# Fitting a nanobody to a GNAT acetyltransferase surface

A surface that mixes arginines, aromatic rings and exposed backbone poses a difficult chemical problem: a binder must cover the nonpolar patches while finding partners for the polar groups between them. Here that surface belongs to an acetyltransferase (GNAT) family protein from Burkholderiales, and the binder is a nanobody. All structures and effects on binding are computed estimates, and none has been measured.

Target sequence: MSTPATTSRHQVCSPDAHVELSLNSEGGLAGYTVFNRLVELERRADRYLRAPHSKYDPAYQRRGLATAVYRWGLDAGLCLMTGARQSPGAHALWHALARRYELGYVDLRSKTLRYLGPQVRPQVLDDLHTRMILLGQGWTMDGFCAAAGMR

Starting nanobody: QVQLVESGGGLVQAGGSLRLSCAASERTDSFFAMGWFRQAPGKEREFVAAIIPGADRTDYADSVKGRFTISRDNNKNTISLQMNSLKPEDTAVYYCAARSDFGPLSSEEWYDHWGQGTQVTVSS

Predicted complex (target, then binder):
Amino acid sequence: MSTPATTSRHQVCSPDAHVELSLNSEGGLAGYTVFNRLVELERRADRYLRAPHSKYDPAYQRRGLATAVYRWGLDAGLCLMTGARQSPGAHALWHALARRYELGYVDLRSKTLRYLGPQVRPQVLDDLHTRMILLGQGWTMDGFCAAAGMR
Amino acid sequence: QVQLVESGGGLVQAGGSLRLSCAASERTDSFFAMGWFRQAPGKEREFVAAIIPGADRTDYADSVKGRFTISRDNNKNTISLQMNSLKPEDTAVYYCAARSDFGPLSSEEWYDHWGQGTQVTVSS
């Protein structure tokens, strides 16, 4: 399945929200991705980290649209973090992205991130405090931990 | 409100060097990225260089790679552009810019704050 002929249209809603609309060749809406700021984090971490949320019309799902938008952000130097739970599709998308971008696991408690490593045991993965992160271009995990004030 | 003030422009012979500075009214690491753009007479404003202060990531236009270096100064409110091996075609007004959110580093429409510019003139 190839990426359909769509274009992204940037919308700046506020400093804390960034929306990318995916439009089909006729200008109709195929879906969107929102890059939300993480208000639960300390300021050092939240400058570079966003929690993406995507919703696509069923006709456009599984066509690489979310992947392309996530890569657009990552290539611009943005880092991404998951929520407490992922659908199987979202989980597969993040691991596919890990082929090009550095992926790691973090523990999020009391507004503080702690690095857990590039892999975690299944019990840790099921913990609601465990999050995946993907680093944008230009970052190393050591560099990100220093900039965000993580251990 | 954010203010950006450029300095260090002037007249220089081809092959020479200049160092531009941009003083911000806030810490440079309070922005996602900062950058330099330039506009030559009769031309559109173009990207020169950008930095993501946290990652110390830098991006350059092809026309300046290897000659120009963007950096953060020890003064946490200042970025600099070291311009070496200057050519007459580098003659332009150089603008400092900053952005609060992520996006393509080379696209001027994504930058929220702009300085008034400083003239750089390279004579042959």

Residues are numbered sequentially along each chain, without an antibody numbering scheme. Every replacement is in the nanobody, and each candidate is compared with the parent sequence, the best design up to that point.

## CDR2 and its neighboring loops

The first candidate is P53V/G54F/D101E. In CDR2, P53 has no steady contact and G54 grazes target Y48, W139 and A147, while D101 in CDR3 forms a salt bridge with target R50. This variant is predicted to bind far worse. The model cannot place it confidently, so no contacts are available to identify the cause.

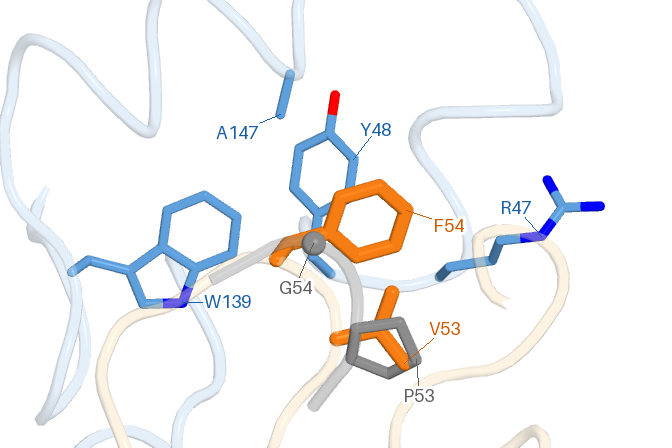
G54F and P53V near target R47, Y48, W139 and A147, with old side chains gray, new ones orange and target residues blue. Each close-up shows one of several predicted models, with close polar atoms joined by dashes; the discussion ignores those that don't recur across predictions.

In T28I/D29E/I52L, CDR1 residue T28 starts without a steady partner, D29 has a backbone hydrogen bond to target R47, and CDR2 residue I52 brushes target Y48, A76 and G77. The combination is predicted to be strongly affinity-reducing. No reliable pose emerges, although D29E and I52L are chemically conservative.

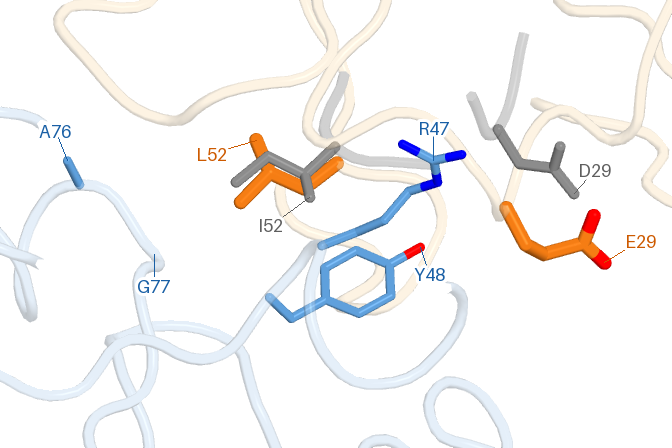
I52L and D29E near target R47, Y48, A76 and G77.

I52Y/R57F alters the same lightly touching I52 along with R57, which hydrogen-bonds to the backbone of target D75 and Q137 and lies against Q137 and G138. Applied to the parent sequence, the pair is expected to disfavor binding heavily. Its placement is uncertain. Phenylalanine cannot donate arginine's hydrogen bonds, a plausible cost, though tyrosine may also crowd position 52.

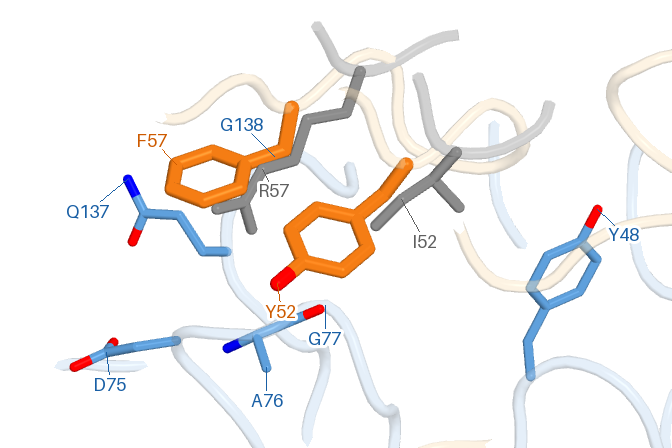
R57F and I52Y near target Y48, D75, A76 and Q137.

I52R/G103E/L105F combines another replacement of I52 with two in CDR3, where G103 skims target W72 and A76, and L105 skims A76. Introducing them is predicted to lower binding sharply. The model finds no convincing complex, perhaps because the new charges and bulk sit poorly against these uncharged neighbors.

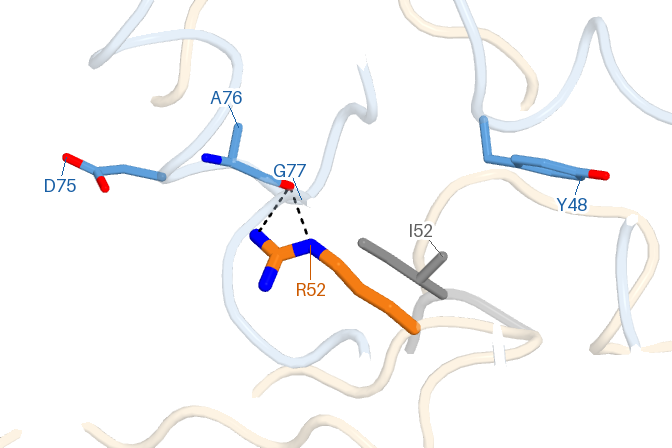
I52R near target Y48, D75, A76 and G77.

## Around target R47 and R50

T58R/D101E changes a CDR2 threonine with no steady contact and lengthens the acid paired with target R50. It makes predicted binding stronger. E101 keeps R50 and also reaches target R37, while R58 remains unengaged. Glutamate's extra methylene plausibly helps it span the arginines, although the two replacements are not tested separately. Both enter the parent sequence.

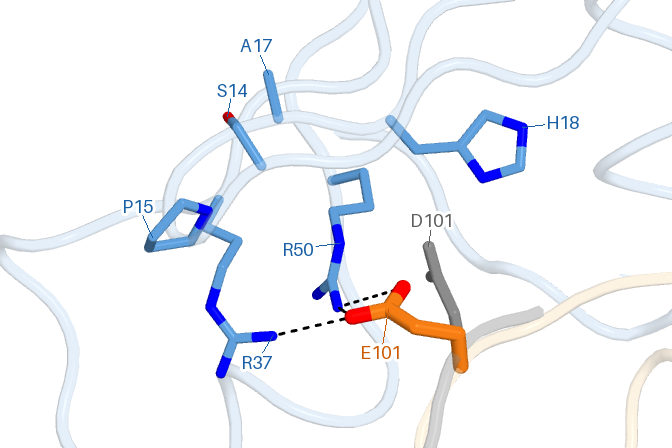
D101E near target H18, R37 and R50.

S30D/I52A/A55G replaces S30, at the fringe of target R43 and R47, and shortens both the lightly engaged I52 and A55, which rests on target W139. The variant is expected to bind much worse. It has no dependable pose. Removing nonpolar surface from CDR2 may cost more than an acid near the arginines can repay.

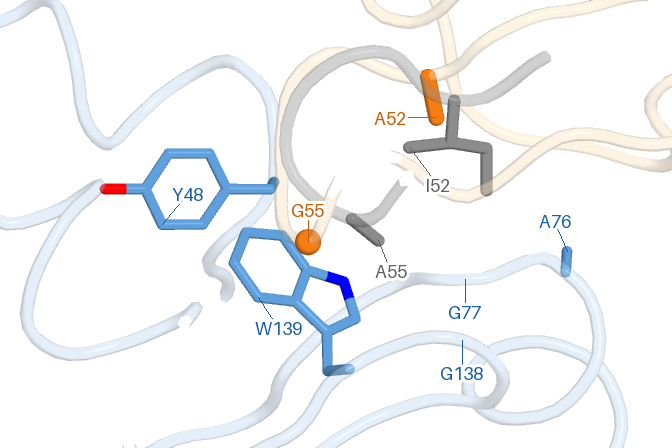
I52A and A55G near target Y48, G77 and W139.

Next comes F31M/G54I/F102L. F31 grazes target R47 and Y48, G54 has a backbone hydrogen bond to Y48, and F102 nestles among target H18, F35, W72, G73 and L78. The computed effect is a large reduction in affinity. No pose is well supported. Losing the F102 ring is one suspect, and a branched side chain at 54 is another.

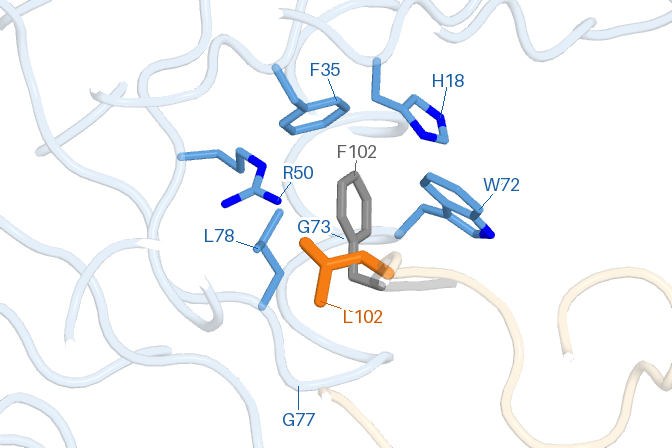
F102L laid onto the parent's pose, near target H18, F35, W72 and L78.

S30W/E101Q/F102L enlarges the peripheral S30, neutralizes the acid bridging target R37 and R50, and again replaces the F102 ring. Applied to the parent sequence, it is predicted to disfavor binding strongly. W30 lies against target R43 and I52 settles on G77, but Q101 loses the salt bridges and only brushes target C13. L102 retains target H18, F35 and L78 while losing W72 and G73, and nanobody W110 also leaves W72. The added surface contacts apparently cannot offset the lost charge pairing and aromatic packing.

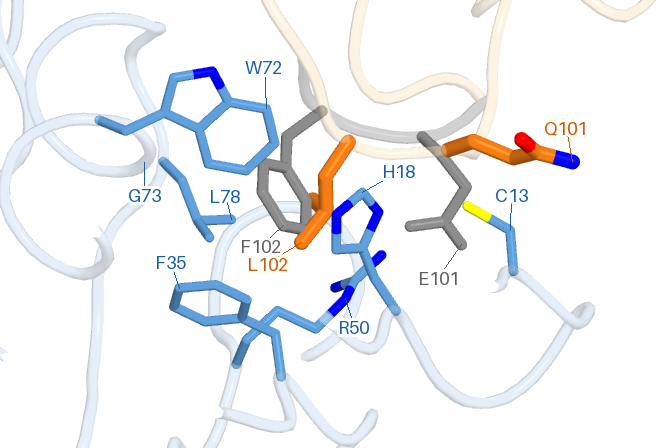
F102L and E101Q near target C13, H18, R50 and W72.

## The aromatic surfaces at target Y48 and W72

I52L/G54F/W110G alters the lightly touching I52, the glycine hydrogen-bonded to target Y48, and a CDR3 tryptophan lying against target Q11, H18 and W72. Introducing these replacements is expected to raise binding. F54 fits against target R44, Y48, W139 and A147, L52 meets G77, and G110 has no steady contact.

The surrounding contacts shift as well. Nanobody D56 gains a backbone-to-backbone hydrogen bond with target G138, S100 a backbone hydrogen bond to R47, and E101 a hydrogen bond to H18. Nanobody D29 loses its bond to target R47, and F32 leaves Y48 and L78. The new ring plausibly fills a largely nonpolar space that glycine leaves empty. However, G54F and I52L each appeared in an earlier unfavorable candidate, so context seems to matter. All three replacements are carried forward.

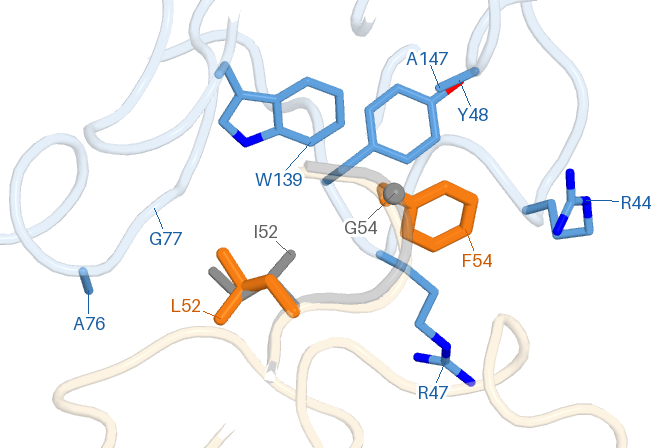
G54F and I52L near target R44, Y48, G77, W139 and A147.

G103F/P104W puts aromatic rings where G103 skims target W72 and A76, and P104 rests on W72. It makes predicted binding far weaker. The model settles on no clear arrangement. Glycine and proline have unusual backbone preferences, so replacing both may distort the loop that presents F102.

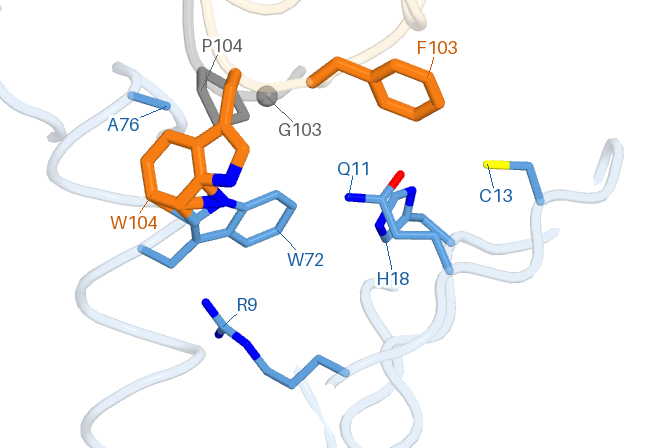
G103F and P104W near target H18, W72 and A76.

## The target backbone from D75 to G77

F32H/P53V/R99L changes CDR1 residue F32, which lies on target G77, and two residues without steady contacts, P53 and CDR3's R99. This variant is predicted to bind better. H32 stays on G77 and adds hydrogen bonds to the backbone of target R47 and A76, while E101 gains a salt bridge to R47. Nanobody L52 loses its contact with target G77, D56 its bond to G138, and R57 its packing against A76.

Histidine likely suits this spot because it offers a flat ring with polar nitrogens. V53 and L99 make no steady contact, though indirect contributions cannot be excluded. All three join the parent sequence, which now contains every replacement from the unfavorable first candidate.

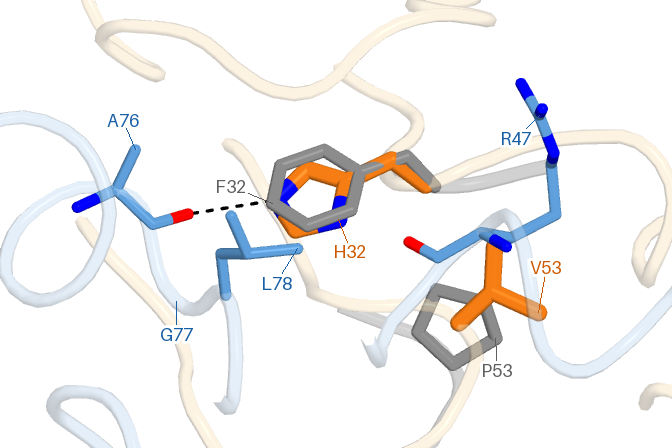
F32H and P53V near target R47, A76, G77 and L78.

R57H/G103W shortens the arginine bonded to the backbone of target D75 and Q137 and enlarges the glycine beside W72 and A76. It is classed as strongly affinity-reducing in the prediction. No trustworthy pose results. Histidine may lack arginine's reach, and tryptophan may not fit the loop at 103.

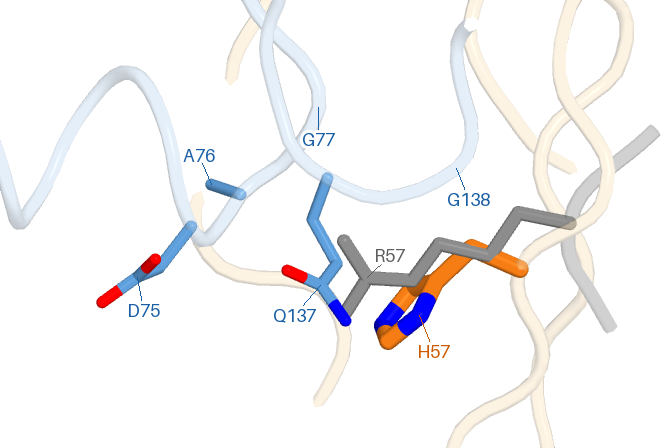
R57H near target D75, Q137 and G138.

## CDR1 and CDR3 from target R44 to W72

D29G/S100D removes an acid that now only grazes target R44 and R47, and adds one at S100, which has a backbone hydrogen bond to R47. Applied to the parent sequence, the pair is predicted to disfavor binding severely. The complex is poorly defined, and the old contacts do not explain why.

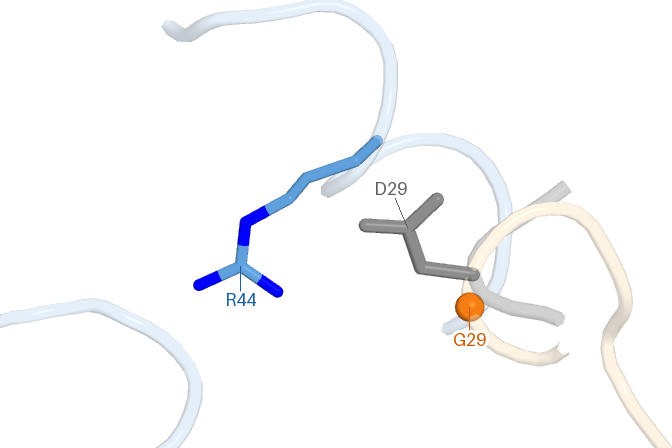
D29G laid onto the parent's pose, near target R44.

D29Y/F54I/P104L changes the peripheral D29, the F54 ring set against target R44, R47, Y48, W139 and A147, and the proline on W72. Introducing it is expected to lower binding greatly. The model offers no credible placement. Isoleucine lacks phenylalanine's broad face and leucine lacks proline's rigidity, and either loss could contribute.

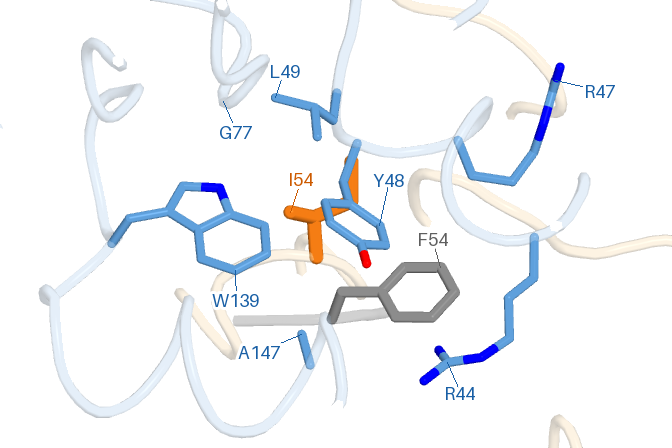
F54I laid onto the parent's pose, near target R44, Y48, W139 and A147.

D29W/F102M replaces the lightly touching D29 and the ring lodged among target H18, F35, R50, W72, G73 and L78. It makes computed binding much weaker. W29 lies against target R44 and E101 regains a salt bridge to R37, but M102 keeps only H18, W72 and L78. A flexible, nonpolar chain seems to fill this pocket less completely than a ring.

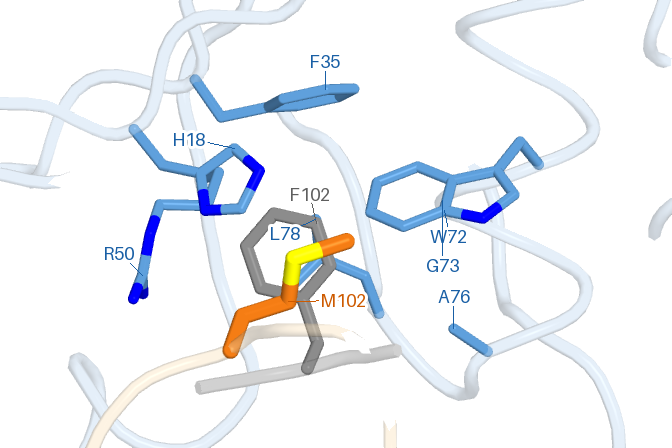
F102M near target H18, F35, W72 and L78.

D29L/F102Q changes the same peripheral acid and pocket-filling ring, this time to leucine and glutamine. The variant is expected to bind far worse. Its position on the target is unresolved. Burying a polar amide among mostly nonpolar neighbors is a likely penalty.

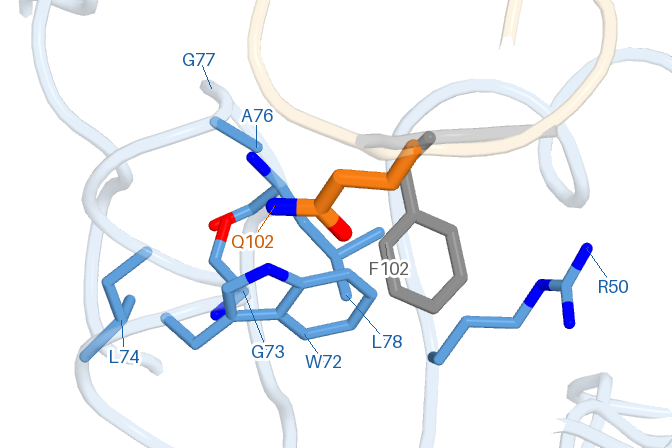
F102Q laid onto the parent's pose, near target W72, G73 and L78.

D29E/A55G/E101G lengthens D29, removes the methyl group resting on target W139, and deletes the side chain that pairs with target R47 and R50 and hydrogen-bonds to H18. It is predicted to be affinity-reducing. E29 forms a salt bridge with target R44, but G101 has no steady contact and G55 only brushes G138 and W139. Nanobody L52 and D56 recover their contacts with target G77 and G138, while F102 trades F35 and G73 for R47. An acid at the rim apparently cannot make up for the losses at 55 and 101.

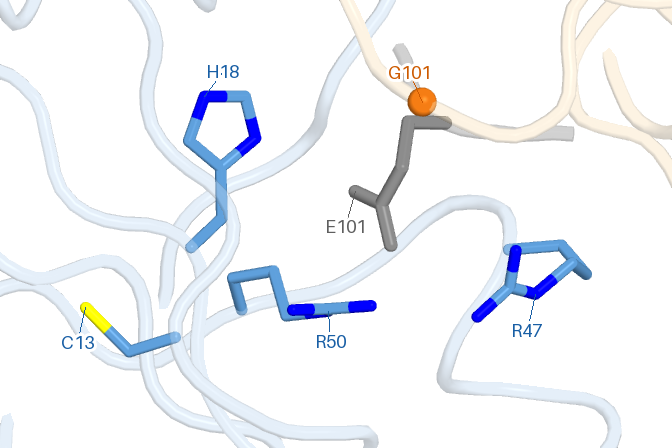
E101G near target C13, H18, R47 and R50.

A55S/F102G adds a hydroxyl to the alanine on target W139 and strips the ring from the pocket beside target W72. Applied to the parent sequence, it is expected to disfavor binding strongly. No pose can be assigned with confidence. An emptied pocket is the likeliest explanation, though serine may also suit W139 poorly.

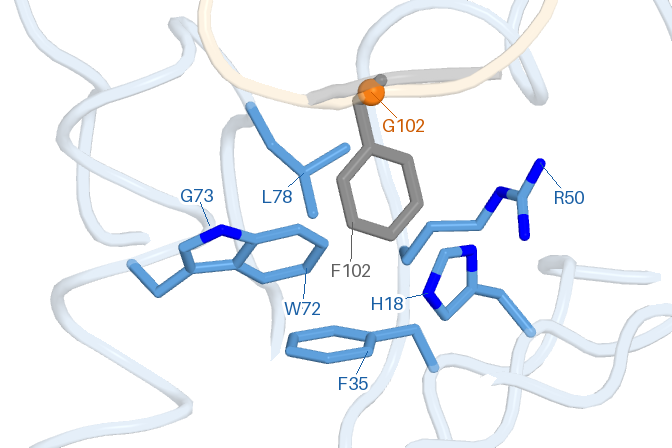
F102G laid onto the parent's pose, near target H18, F35, W72 and L78.

## What this target asks of a binder

The best design carries F32H/I52L/P53V/G54F/T58R/R99L/D101E/W110G. Its interface is modelled with confidence, and its predicted binding is far better than that of the starting nanobody.

Final nanobody: QVQLVESGGGLVQAGGSLRLSCAASERTDSFHAMGWFRQAPGKEREFVAAILVFADRRDYADSVKGRFTISRDNNKNTISLQMNSLKPEDTAVYYCAALSEFGPLSSEEGYDHWGQGTQVTVSS

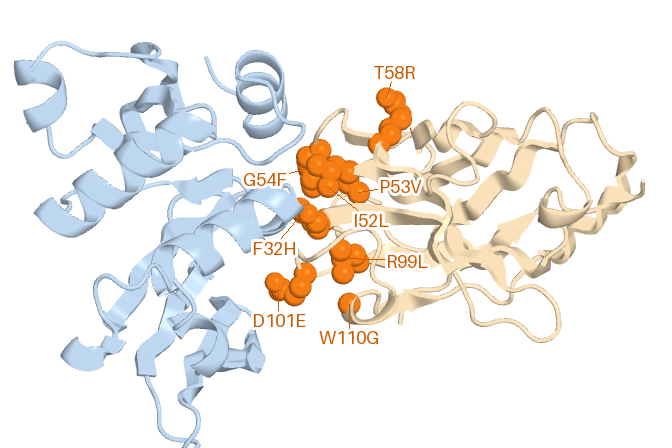
The final complex, with the target pale blue, the nanobody pale orange and side chains that differ from the start as orange spheres.

Because every candidate combines replacements, the preferences at single positions are inferences. The predictions favor two aromatic anchors: F102 in the pocket lined by target H18, F35, W72 and L78, and F54 against target Y48, W139 and A147. Small nonpolar A55 covers target W139, and P104 rests on target W72.

Around these anchors, the predictions favor well-placed polar groups. E101 supplies a long acid for target R47 and R50, H32 and R57 hydrogen-bond to exposed target backbone, and S100 adds a backbone hydrogen bond to target R47.

The predictions argue against removing either anchor ring, losing the charge at 101, swapping R57 for a shorter ring, or enlarging G103 and P104. Large rings at 29 or 30 gain contacts at the rim, but do not rescue predicted binding when the center of the interface is disturbed.